A phenylalanine on a strand, beside a helix rich in charged side chains, marks this site on a bacterial DNA-deoxyinosine glycosylase. The starting design against it is a 76-residue minibinder. All structures and binding changes here come from a model's predictions, not from measurements.

The target: MLELATSFPPIVGKAPKSLILGSMPGMESLKQQRYYAHPRNAFWPIMTSLFGESANLDYQQRCDLLIQKQIAVWDVLKSCRRPGSLDQHIETETIIANDFVDFLQRHPSITQIYFNGGKAEQVFKRYVIKQLEAAEISLIFHKLPSTSPTHAAMRFETKRQLWHQALSTPPI

The starting binder: RLSFSEYTAAMPGLPSDEPIAYLEAYLNGDGDGDDESDDDADLSEEDRAAWRRMLRPAARLLLALFRARRRREQQQ

Folding the sequences together gives this model.
């Protein structure tokens, strides 16, 4: 019996302009079926402050906020085996990435991808990028510091400033 | 509207001196110089090449922004 981790559907509205990607949901997020559910994850504090909203929004209100601001959220990996539920123990031979060609063709308004952390960028480059090139999909990519509580080397305010800077002005 | 700070982050490894020359070389397909990022160490050469080509839209935008800034500075 393998402990197969499976990611879940994106937060996405009608005409998203930006897509934020993690690598794979963390343990608490999988348990709750909610993006960035760990109480110490910086993602929601950063996003609510970016748009001047209360830190007290419930999860559905948070998702609605992102949709209203034309921001989609997903993860790069669809499934993988992850012994001990530790991302550094992901068995690379079990990795299945989400189908980004299909997704981006269904949401052609997306022109910007923001990686939440370097692991998301790494797996995207390895498992997805050649398929996007072959489909002639044109995108602008940004790497942002991970909002995970395990990324403790960077202070919250510095993370917030980098995230706000990247997301504050829409591209062309 | 575009901002330099947003797009310099979209092109990691862009040098602070002579960015125009770097971007021109990148877009001419001569960008086989080493990226200084260790993030790419685990990629195959094919994956690295595909990634470099997928960064061309950001390189084009940045080149236009730097050329526009140079024109303003030369007019002052």
């Amino acid at each position: 019996m393998l402990e197969l981790a499976t990611s879940f559907p994106p937060i996405v509205g009608k005409a998203p302009k930006s897509l934020i990607l993690g690598s794979m949901p963390g343990m608490e997020s999988l348990k709750q079926q909610r993006y960035y559910a760990h109480p110490r994850n910086a993602f929601w504090p950063i996003m609510t402050s970016l748009f001047g909203e209360s830190a007290n929004l419930d999860y559905q209100q948070r998702c609605d906020l992102l949709i209203q601001k034309q921001i989609a959220v997903w993860d790069v990996l669809k499934s993988c085996r992850r012994p001990g539920s530790l991302d550094q123990h992901i068995e690379t031979e079990t990795i299945i990435a989400n189908d980004f060609v299909d997704f981006l063709q269904r949401h052609p308004s997306i022109t910007q991808i923001y990686f939440n952390g370097g692991k998301a960028e790494q797996v995207f480059k390895r498992y997805v990028i050649k398929q996007l090139e072959a489909a002639e999909i044109s995108l602008i990519f940004h790497k942002l510091p991970s909002t995970s509580p395990t990324h403790a080397a960077m202070r919250f305010e510095t993370k917030r400033q980098l995230w706000h800077q990247a997301l504050s002005t829409p591209p062309i | 509207r575009l901002s330099f700070s947003e797009y310099t982050a979209a092109m990691p490894g862009l040098p602070s001196d002579e960015p125009i020359a770097y971007l021109e070389a990148y877009l001419n397909g001569d960008g086989d110089g080493d990226d200084e990022s260790d993030d790419d160490a685990d990629l195959s050469e094919e994956d690295r090449a595909a990634w470099r080509r997928m960064l061309r839209p950001a390189a084009r935008l940045l080149l236009a922004l730097f050329r526009a800034r140079r024109r303003r500075e030369q007019q002052q």

That phenylalanine is the target's Phe141. Trp51 and Met54, on the binder's third helix, rest against it and the target's Ile129. Around them, the binder forms salt bridges to the target's Lys125, Lys130, Glu133 and Lys143. Each trial alters the baseline, meaning the best design so far.

## Trial 1: L55F

Does L55F improve binding over the starting design? No, predicted binding declines.

Leu55, on the binder's third helix, only grazes the target's Phe141, whereas phenylalanine packs against it. But the binder shifts, making new contacts while its Asp42 loses a hydrogen bond to the target's Gln122 and its Glu6 leaves the target's Thr169. The ring may fit only at a cost elsewhere, and leucine stays.

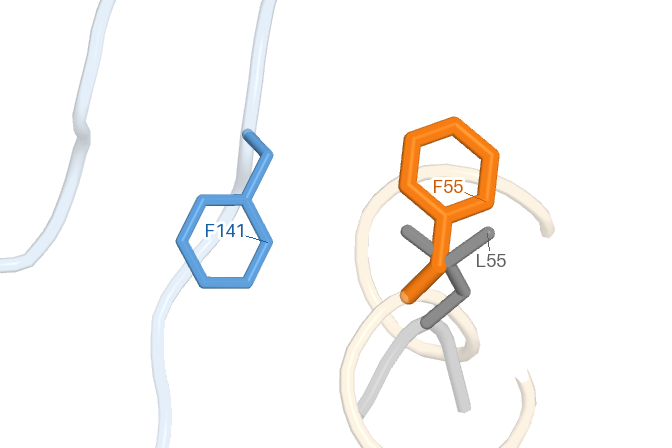
L55F beside the target's Phe141, with the old side chain gray, the new one orange and the target residue blue. These views use one predicted model apiece and draw its polar contacts as dashes; some don't hold up in repeat predictions, and the text doesn't count them.

## Trial 2: R1T

Is the R1T variant a stronger binder than the baseline? No, it is predicted to be about equivalent.

Arg1, in the binder's opening loop, brushes the target's Pro170, and threonine finds no lasting partner. So marginal a contact probably contributes little. The baseline is unchanged.

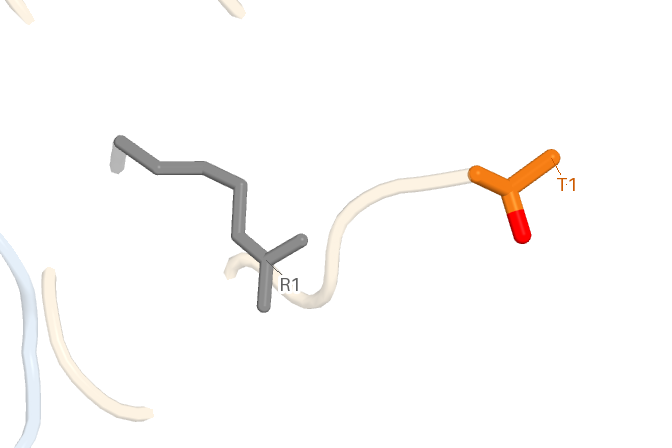
R1T, with the old binder laid onto the new pose and no target residue near enough to draw.

## Trial 3: R1E+R53M

Could R1E+R53M weaken the interaction? Yes, it is predicted to weaken it greatly.

Arg53, on the binder's third helix, lies against the target's Glu133 and forms a salt bridge with it, which neutral methionine cannot do. The model cannot place this variant reliably. The missing bridge is a plausible cause, though the charge reversal at binder position 1 may contribute. Neither substitution is kept.

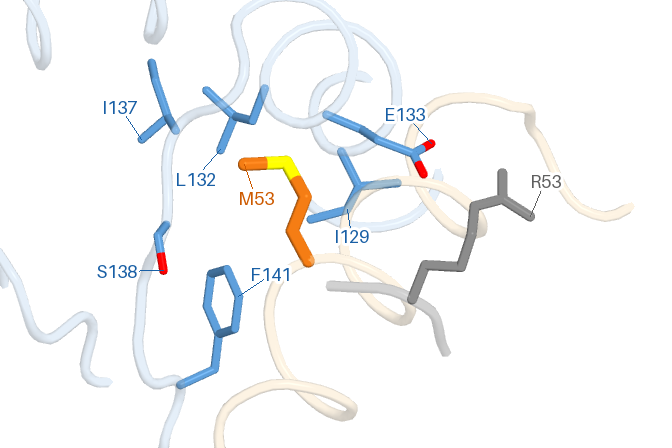
R53M laid onto the earlier pose, near the target's Ile129, Leu132 and Glu133.

## Trial 4: L43F+L61E

Following L43F+L61E, how does the binder compare with the baseline? It is predicted to bind far worse.

The binder's loop residue Leu43 lies along the target's Lys125 and Arg126, whose long side chains offer nonpolar surface. The binder's Leu61, on the third helix, meets the target's Ile172. A rigid ring could crowd the first spot and a carboxylate could be unwelcome at the second, but the variant has no dependable pose and the effects cannot be separated. Both leucines stay.

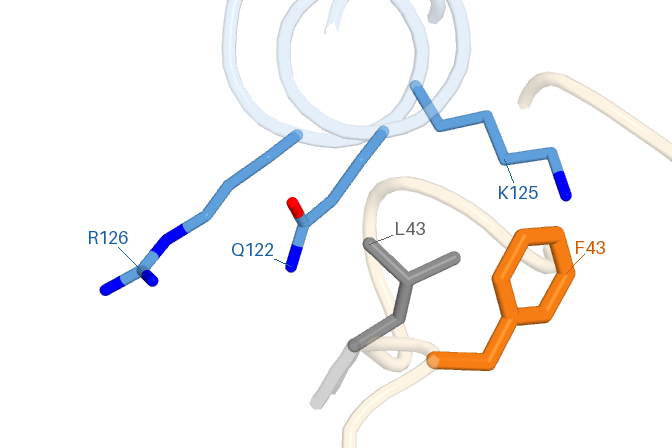
L43F laid onto the earlier pose, with the target's Gln122, Lys125 and Arg126.

## Trial 5: L61F

Would you expect L61F to destabilise the complex? Yes, the modelled complex is less stable.

Phenylalanine sits against the target's Ile172, as leucine does. The target's Thr169 trades the binder's Glu6 for its Leu2, and the hydrogen bond from the binder's Asp42 to the target's Gln122 disappears. The larger side chain finds no new partner, though the contacts do not clearly explain the decline. The substitution is dropped.

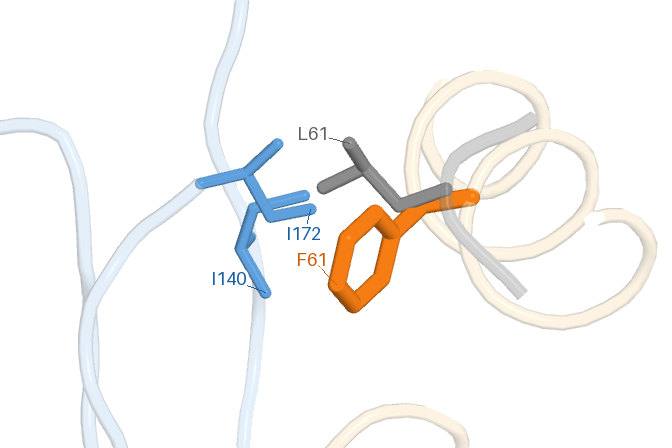
L61F with the target's Ile140 and Ile172.

## Trial 6: D39A

Gain, loss or no change from D39A? A large predicted loss.

Asp39, in an acidic binder loop, has mixed surroundings: it lies near the like-charged Glu121 of the target but forms a salt bridge with the target's Lys143. Alanine removes repulsion and attraction together, and no convincing arrangement of the complex emerges. The bridge, or aspartate's influence on loop shape, seems to outweigh the repulsion. Aspartate stays.

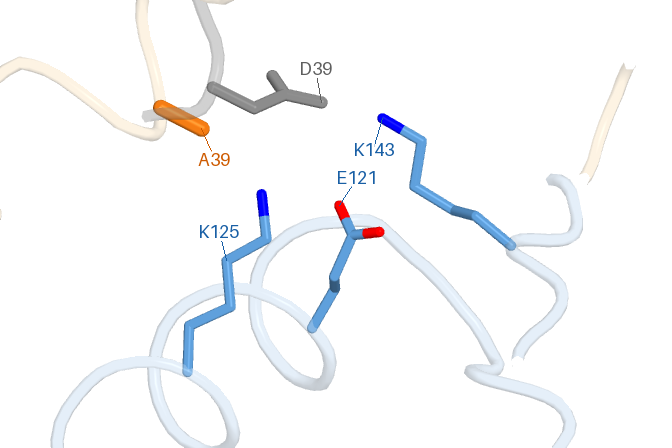
D39A with the target's Glu121, Lys125 and Lys143.

## Trial 7: M54F

Compared with the baseline, does M54F improve binding? No, computed binding falls sharply.

The binder's Met54 nestles among the target's Ile129, Glu133 and Phe141. Phenylalanine is also hydrophobic, but its ring cannot bend as methionine's chain does. The binder's placement becomes uncertain, suggesting that shape matters here as well as greasiness. Methionine is retained.

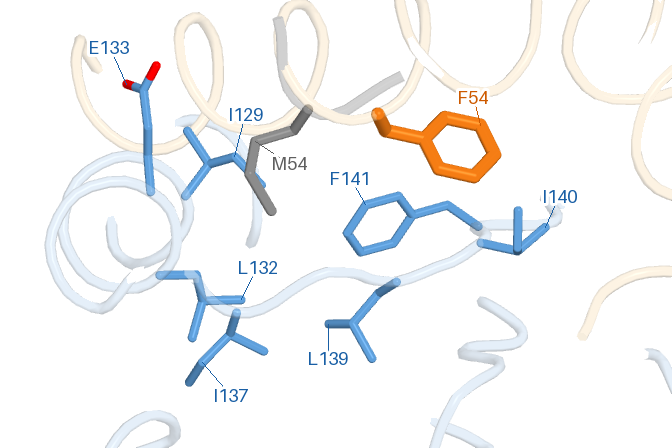
M54F laid onto the earlier pose, among target residues including Ile129, Glu133 and Phe141.

## Trial 8: S5T+L61R

Is S5T+L61R a stronger binder than the baseline? Yes, it is predicted to be stronger.

Position 5, on the binder's first helix, skims the target's Gln165 as either serine or threonine. The binder's Arg61 preserves the packing against the target's Ile172 and adds a hydrogen bond to its backbone. Arginine suits this double role, having a nonpolar stem and a tip that donates hydrogen bonds.

Elsewhere, the backbones of the binder's Ala9 and the target's Lys143 form a hydrogen bond, and the binder's Trp51 and Leu55 settle against the target's Glu121 and Phe141 respectively. The binder's Asp42 loses its bond to the target's Gln122, so that bond appears dispensable. Arginine looks the likelier contributor, but neither substitution is tested alone. Both enter the new baseline.

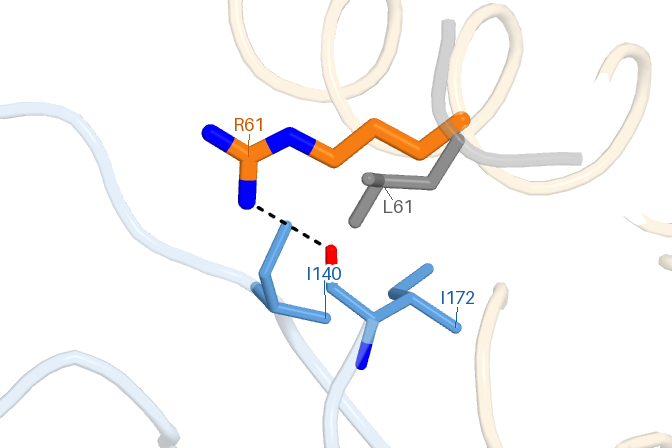
L61R with the target's Ile140 and Ile172.

## Trial 9: S3T+A10L

Could S3T+A10L weaken the interaction? Yes, the prediction is that it does.

The binder's loop residue Ser3 has no consistent target contact, and threonine just reaches the target's Gln165. Ala10, on the binder's first helix, lightly touches the target strand from Ile140 to His142, and leucine presses on that histidine. Meanwhile the binder's Tyr7 loses its baseline contacts with the target's Thr169 and Ile172, and the binder's Trp51 leaves the target's Glu121. These losses may outweigh the local gain. The pair is discarded.

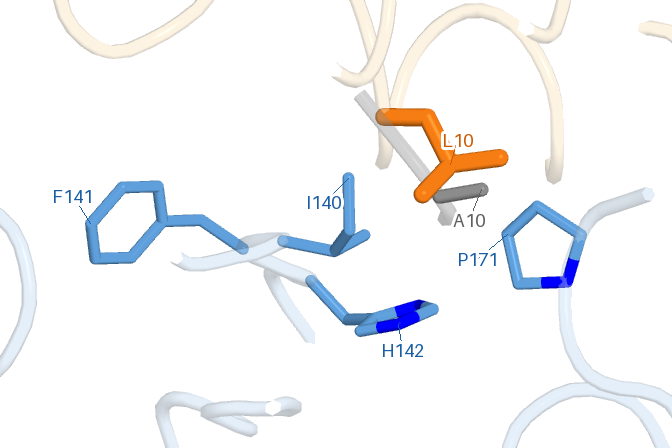
A10L with the target's Ile140, Phe141, His142 and Pro171.

## Trial 10: A50I+R53D

After A50I+R53D, how does the binder compare with the baseline? Its modelled binding is far worse.

Ala50, on the binder's third helix, sits at the edge of contact with the target's Ile129, Lys130 and Glu133, so isoleucine may crowd them. Aspartate at binder position 53 replaces that glutamate's salt-bridge partner with a like charge. Either could explain why no trustworthy pose is found, and neither is carried forward.

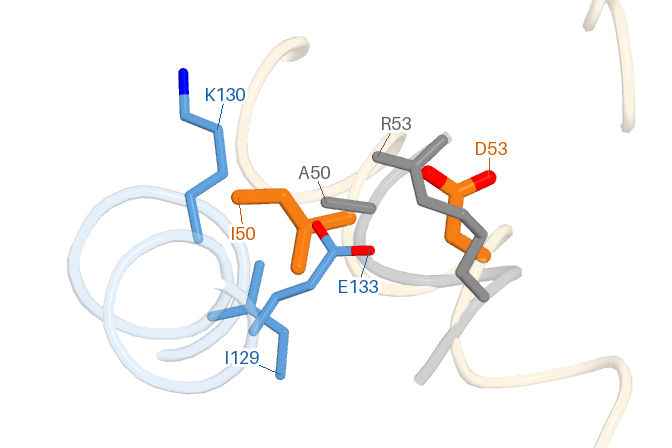
A50I+R53D laid onto the earlier pose, with the target's Ile129, Lys130 and Glu133.

## Trial 11: A10L

Would you expect A10L alone to destabilise the complex? Yes, the complex is predicted to lose stability.

Leucine again meets the target's His142, and the binder's Leu65 gains contact with the target's Ile172. However, the binder's Tyr7 again parts from the target's Thr169 and Ile172, and the backbone bond between the binder's Ala9 and the target's Lys143 breaks. A10L is thus unfavorable even without S3T, perhaps because its bulk displaces the first helix. Alanine stays.

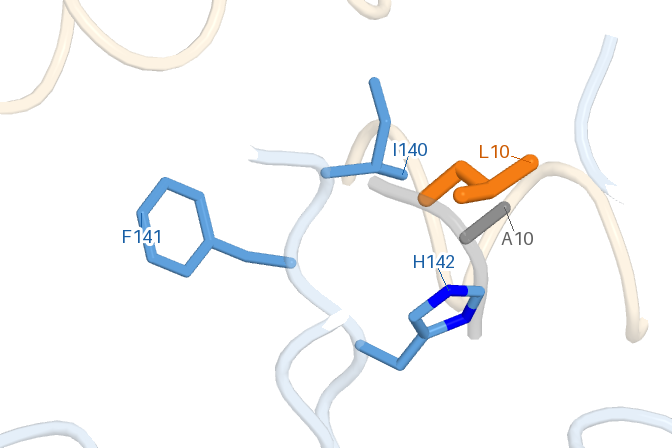
A10L with the target's Ile140, Phe141 and His142.

## Trial 12: R53K

Does R53K bring a gain, a loss or no change? A large loss, by the prediction.

Lysine keeps the positive charge with which the binder's Arg53 pairs with the target's Glu133, yet the model no longer settles on a pose. Charge alone is apparently insufficient: arginine's longer reach and flat, multiply hydrogen-bonding tip may be needed. That also fits the variants carrying methionine or aspartate here. The baseline stands.

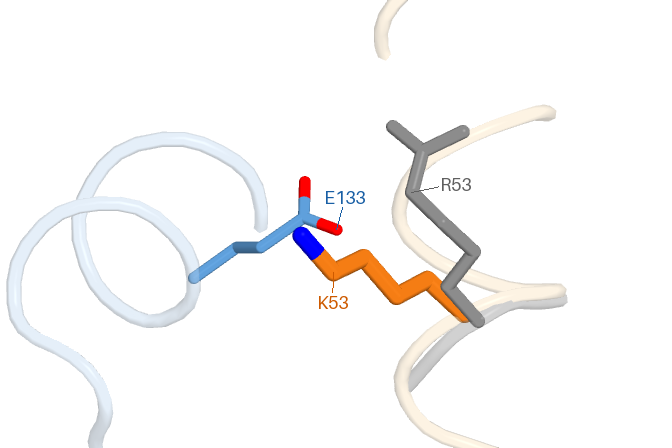
R53K laid onto the earlier pose, with the target's Glu133.

## Trial 13: A50V+R61E

Does A50V+R61E improve on the baseline's binding? No, binding is expected to decline.

Valine at binder position 50 makes fuller contact than alanine with the target's Ile129, Lys130 and Glu133. Glutamate at binder position 61, unable to donate arginine's hydrogen bond, loses hold of the target's Ile172. The pose shifts, and the binder's Glu6 and Tyr7 shed contacts too. Losing arginine may be the main cost, but valine's own effect is unknown. Neither is kept.

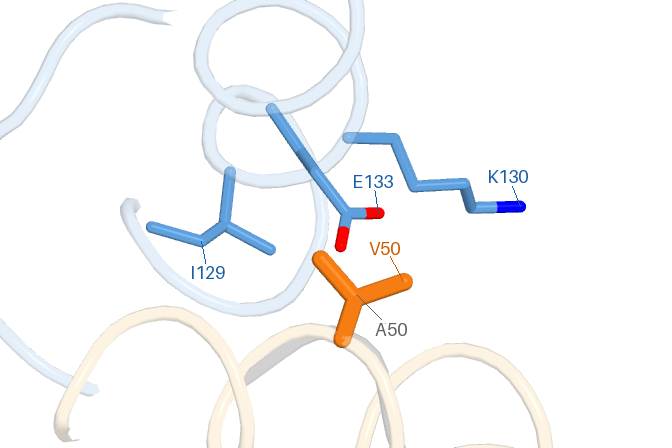
A50V with the target's Ile129, Lys130 and Glu133.

## Trial 14: L65Q

Is the L65Q variant a stronger binder than the baseline? Yes, it is predicted to be far stronger.

Leu65, on the binder's third helix, makes faint contact with the target's Ile172, and glutamine is just as loosely engaged with the target's Ile140 and Pro171. These contacts do not explain the gain.

The binder does move, however. Its Thr5 now hydrogen-bonds to the target's Glu121 and packs against the target's Phe141 and His142, while the binder's Glu6 and Tyr7 release the target's Gln165, Thr169 and Ile172. Glutamine may act indirectly, favoring a pose that seats the first helix along the target strand. This variant becomes the baseline.

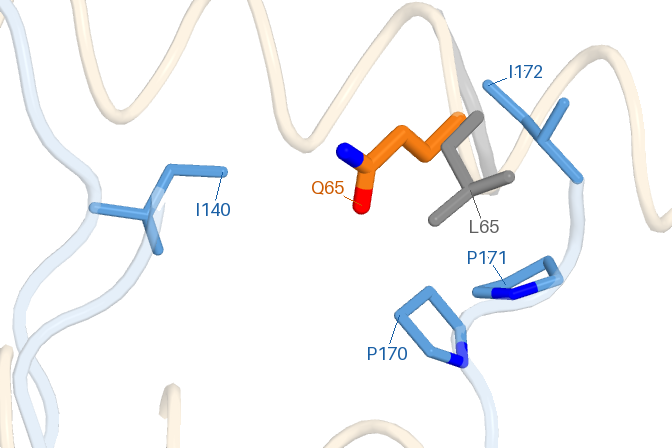
L65Q, with the old binder laid onto the new pose, near the target's Ile140, Pro171 and Ile172.

## Trial 15: R61F+F66Y

Could R61F+F66Y weaken the interaction? Yes, the computed interaction is much weaker.

In the shifted baseline, the binder's Arg61 lies against the target's Ile140 and hydrogen-bonds to the backbone of the target's Ser138, a bond that phenylalanine's ring cannot supply. Phe66, further along the binder's third helix, rests on the target's Pro171, where tyrosine would add a polar hydroxyl. The variant cannot be positioned with confidence, and either substitution could be responsible. Both are dropped.

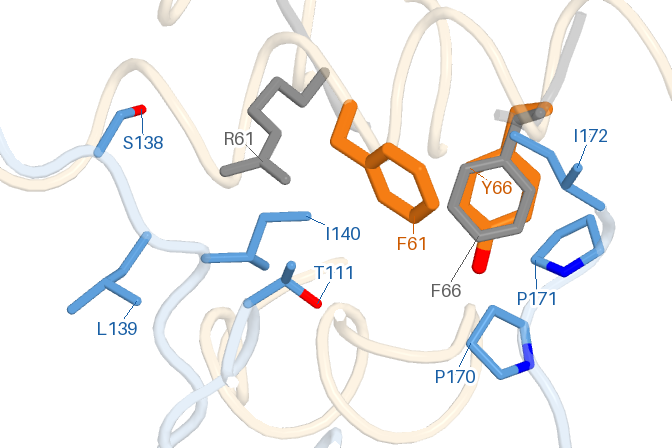
R61F+F66Y laid onto the earlier pose, near the target's Ser138, Ile140 and Pro171.

## What this target wants

The best design overall carries S5T+L61R+L65Q. It has a confidently modelled interface and is predicted to bind far better than the start.

Its sequence: RLSFTEYTAAMPGLPSDEPIAYLEAYLNGDGDGDDESDDDADLSEEDRAAWRRMLRPAARRLLAQFRARRRREQQQ

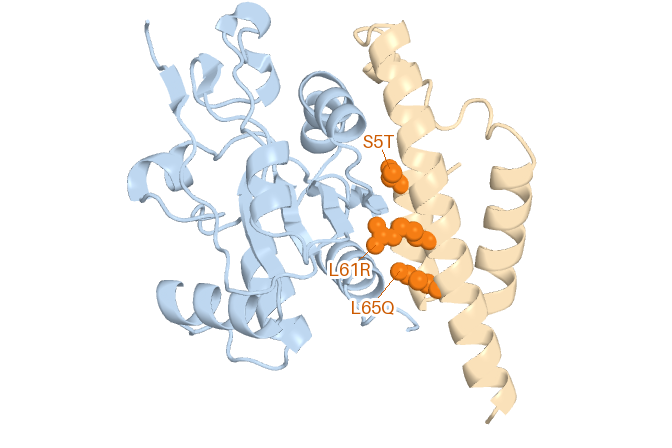
The whole final complex, with the target pale blue, the binder pale orange and side chains that differ from the start as orange spheres.

The predictions favor a closely fitted hydrophobic centre. The binder's Trp51 covers the target's Ile129 and Phe141, while the binder's flexible Met54 meets the target's Ile129, Leu132 and Glu133. Further along, the binder's Ala58 and Leu62 cover the target's Ile140, and the binder's Phe66 and Arg69 rest on the target's Pro171.

Around this centre they favor complementary charges: the binder's Asp40 for the target's Lys125, the binder's Glu46 and Asp47 for the target's Lys130, and specifically arginine at binder position 53 for the target's Glu133. Aspartate is preferred to alanine at binder position 39. The favored design also engages the target's backbone, at Ser138 through the binder's Arg61 and at Lys143 through the backbone of the binder's Thr5. Polar glutamine outperforms leucine at binder position 65, despite little direct contact.

The predictions argue against extra bulk in the form of leucine at binder position 10 or phenylalanine at 54, 55 or 61. Acidic residues at binder positions 53 and 61 also look unfavorable, although they appear only alongside other substitutions. A new local contact is best judged by what happens to the rest of the interface.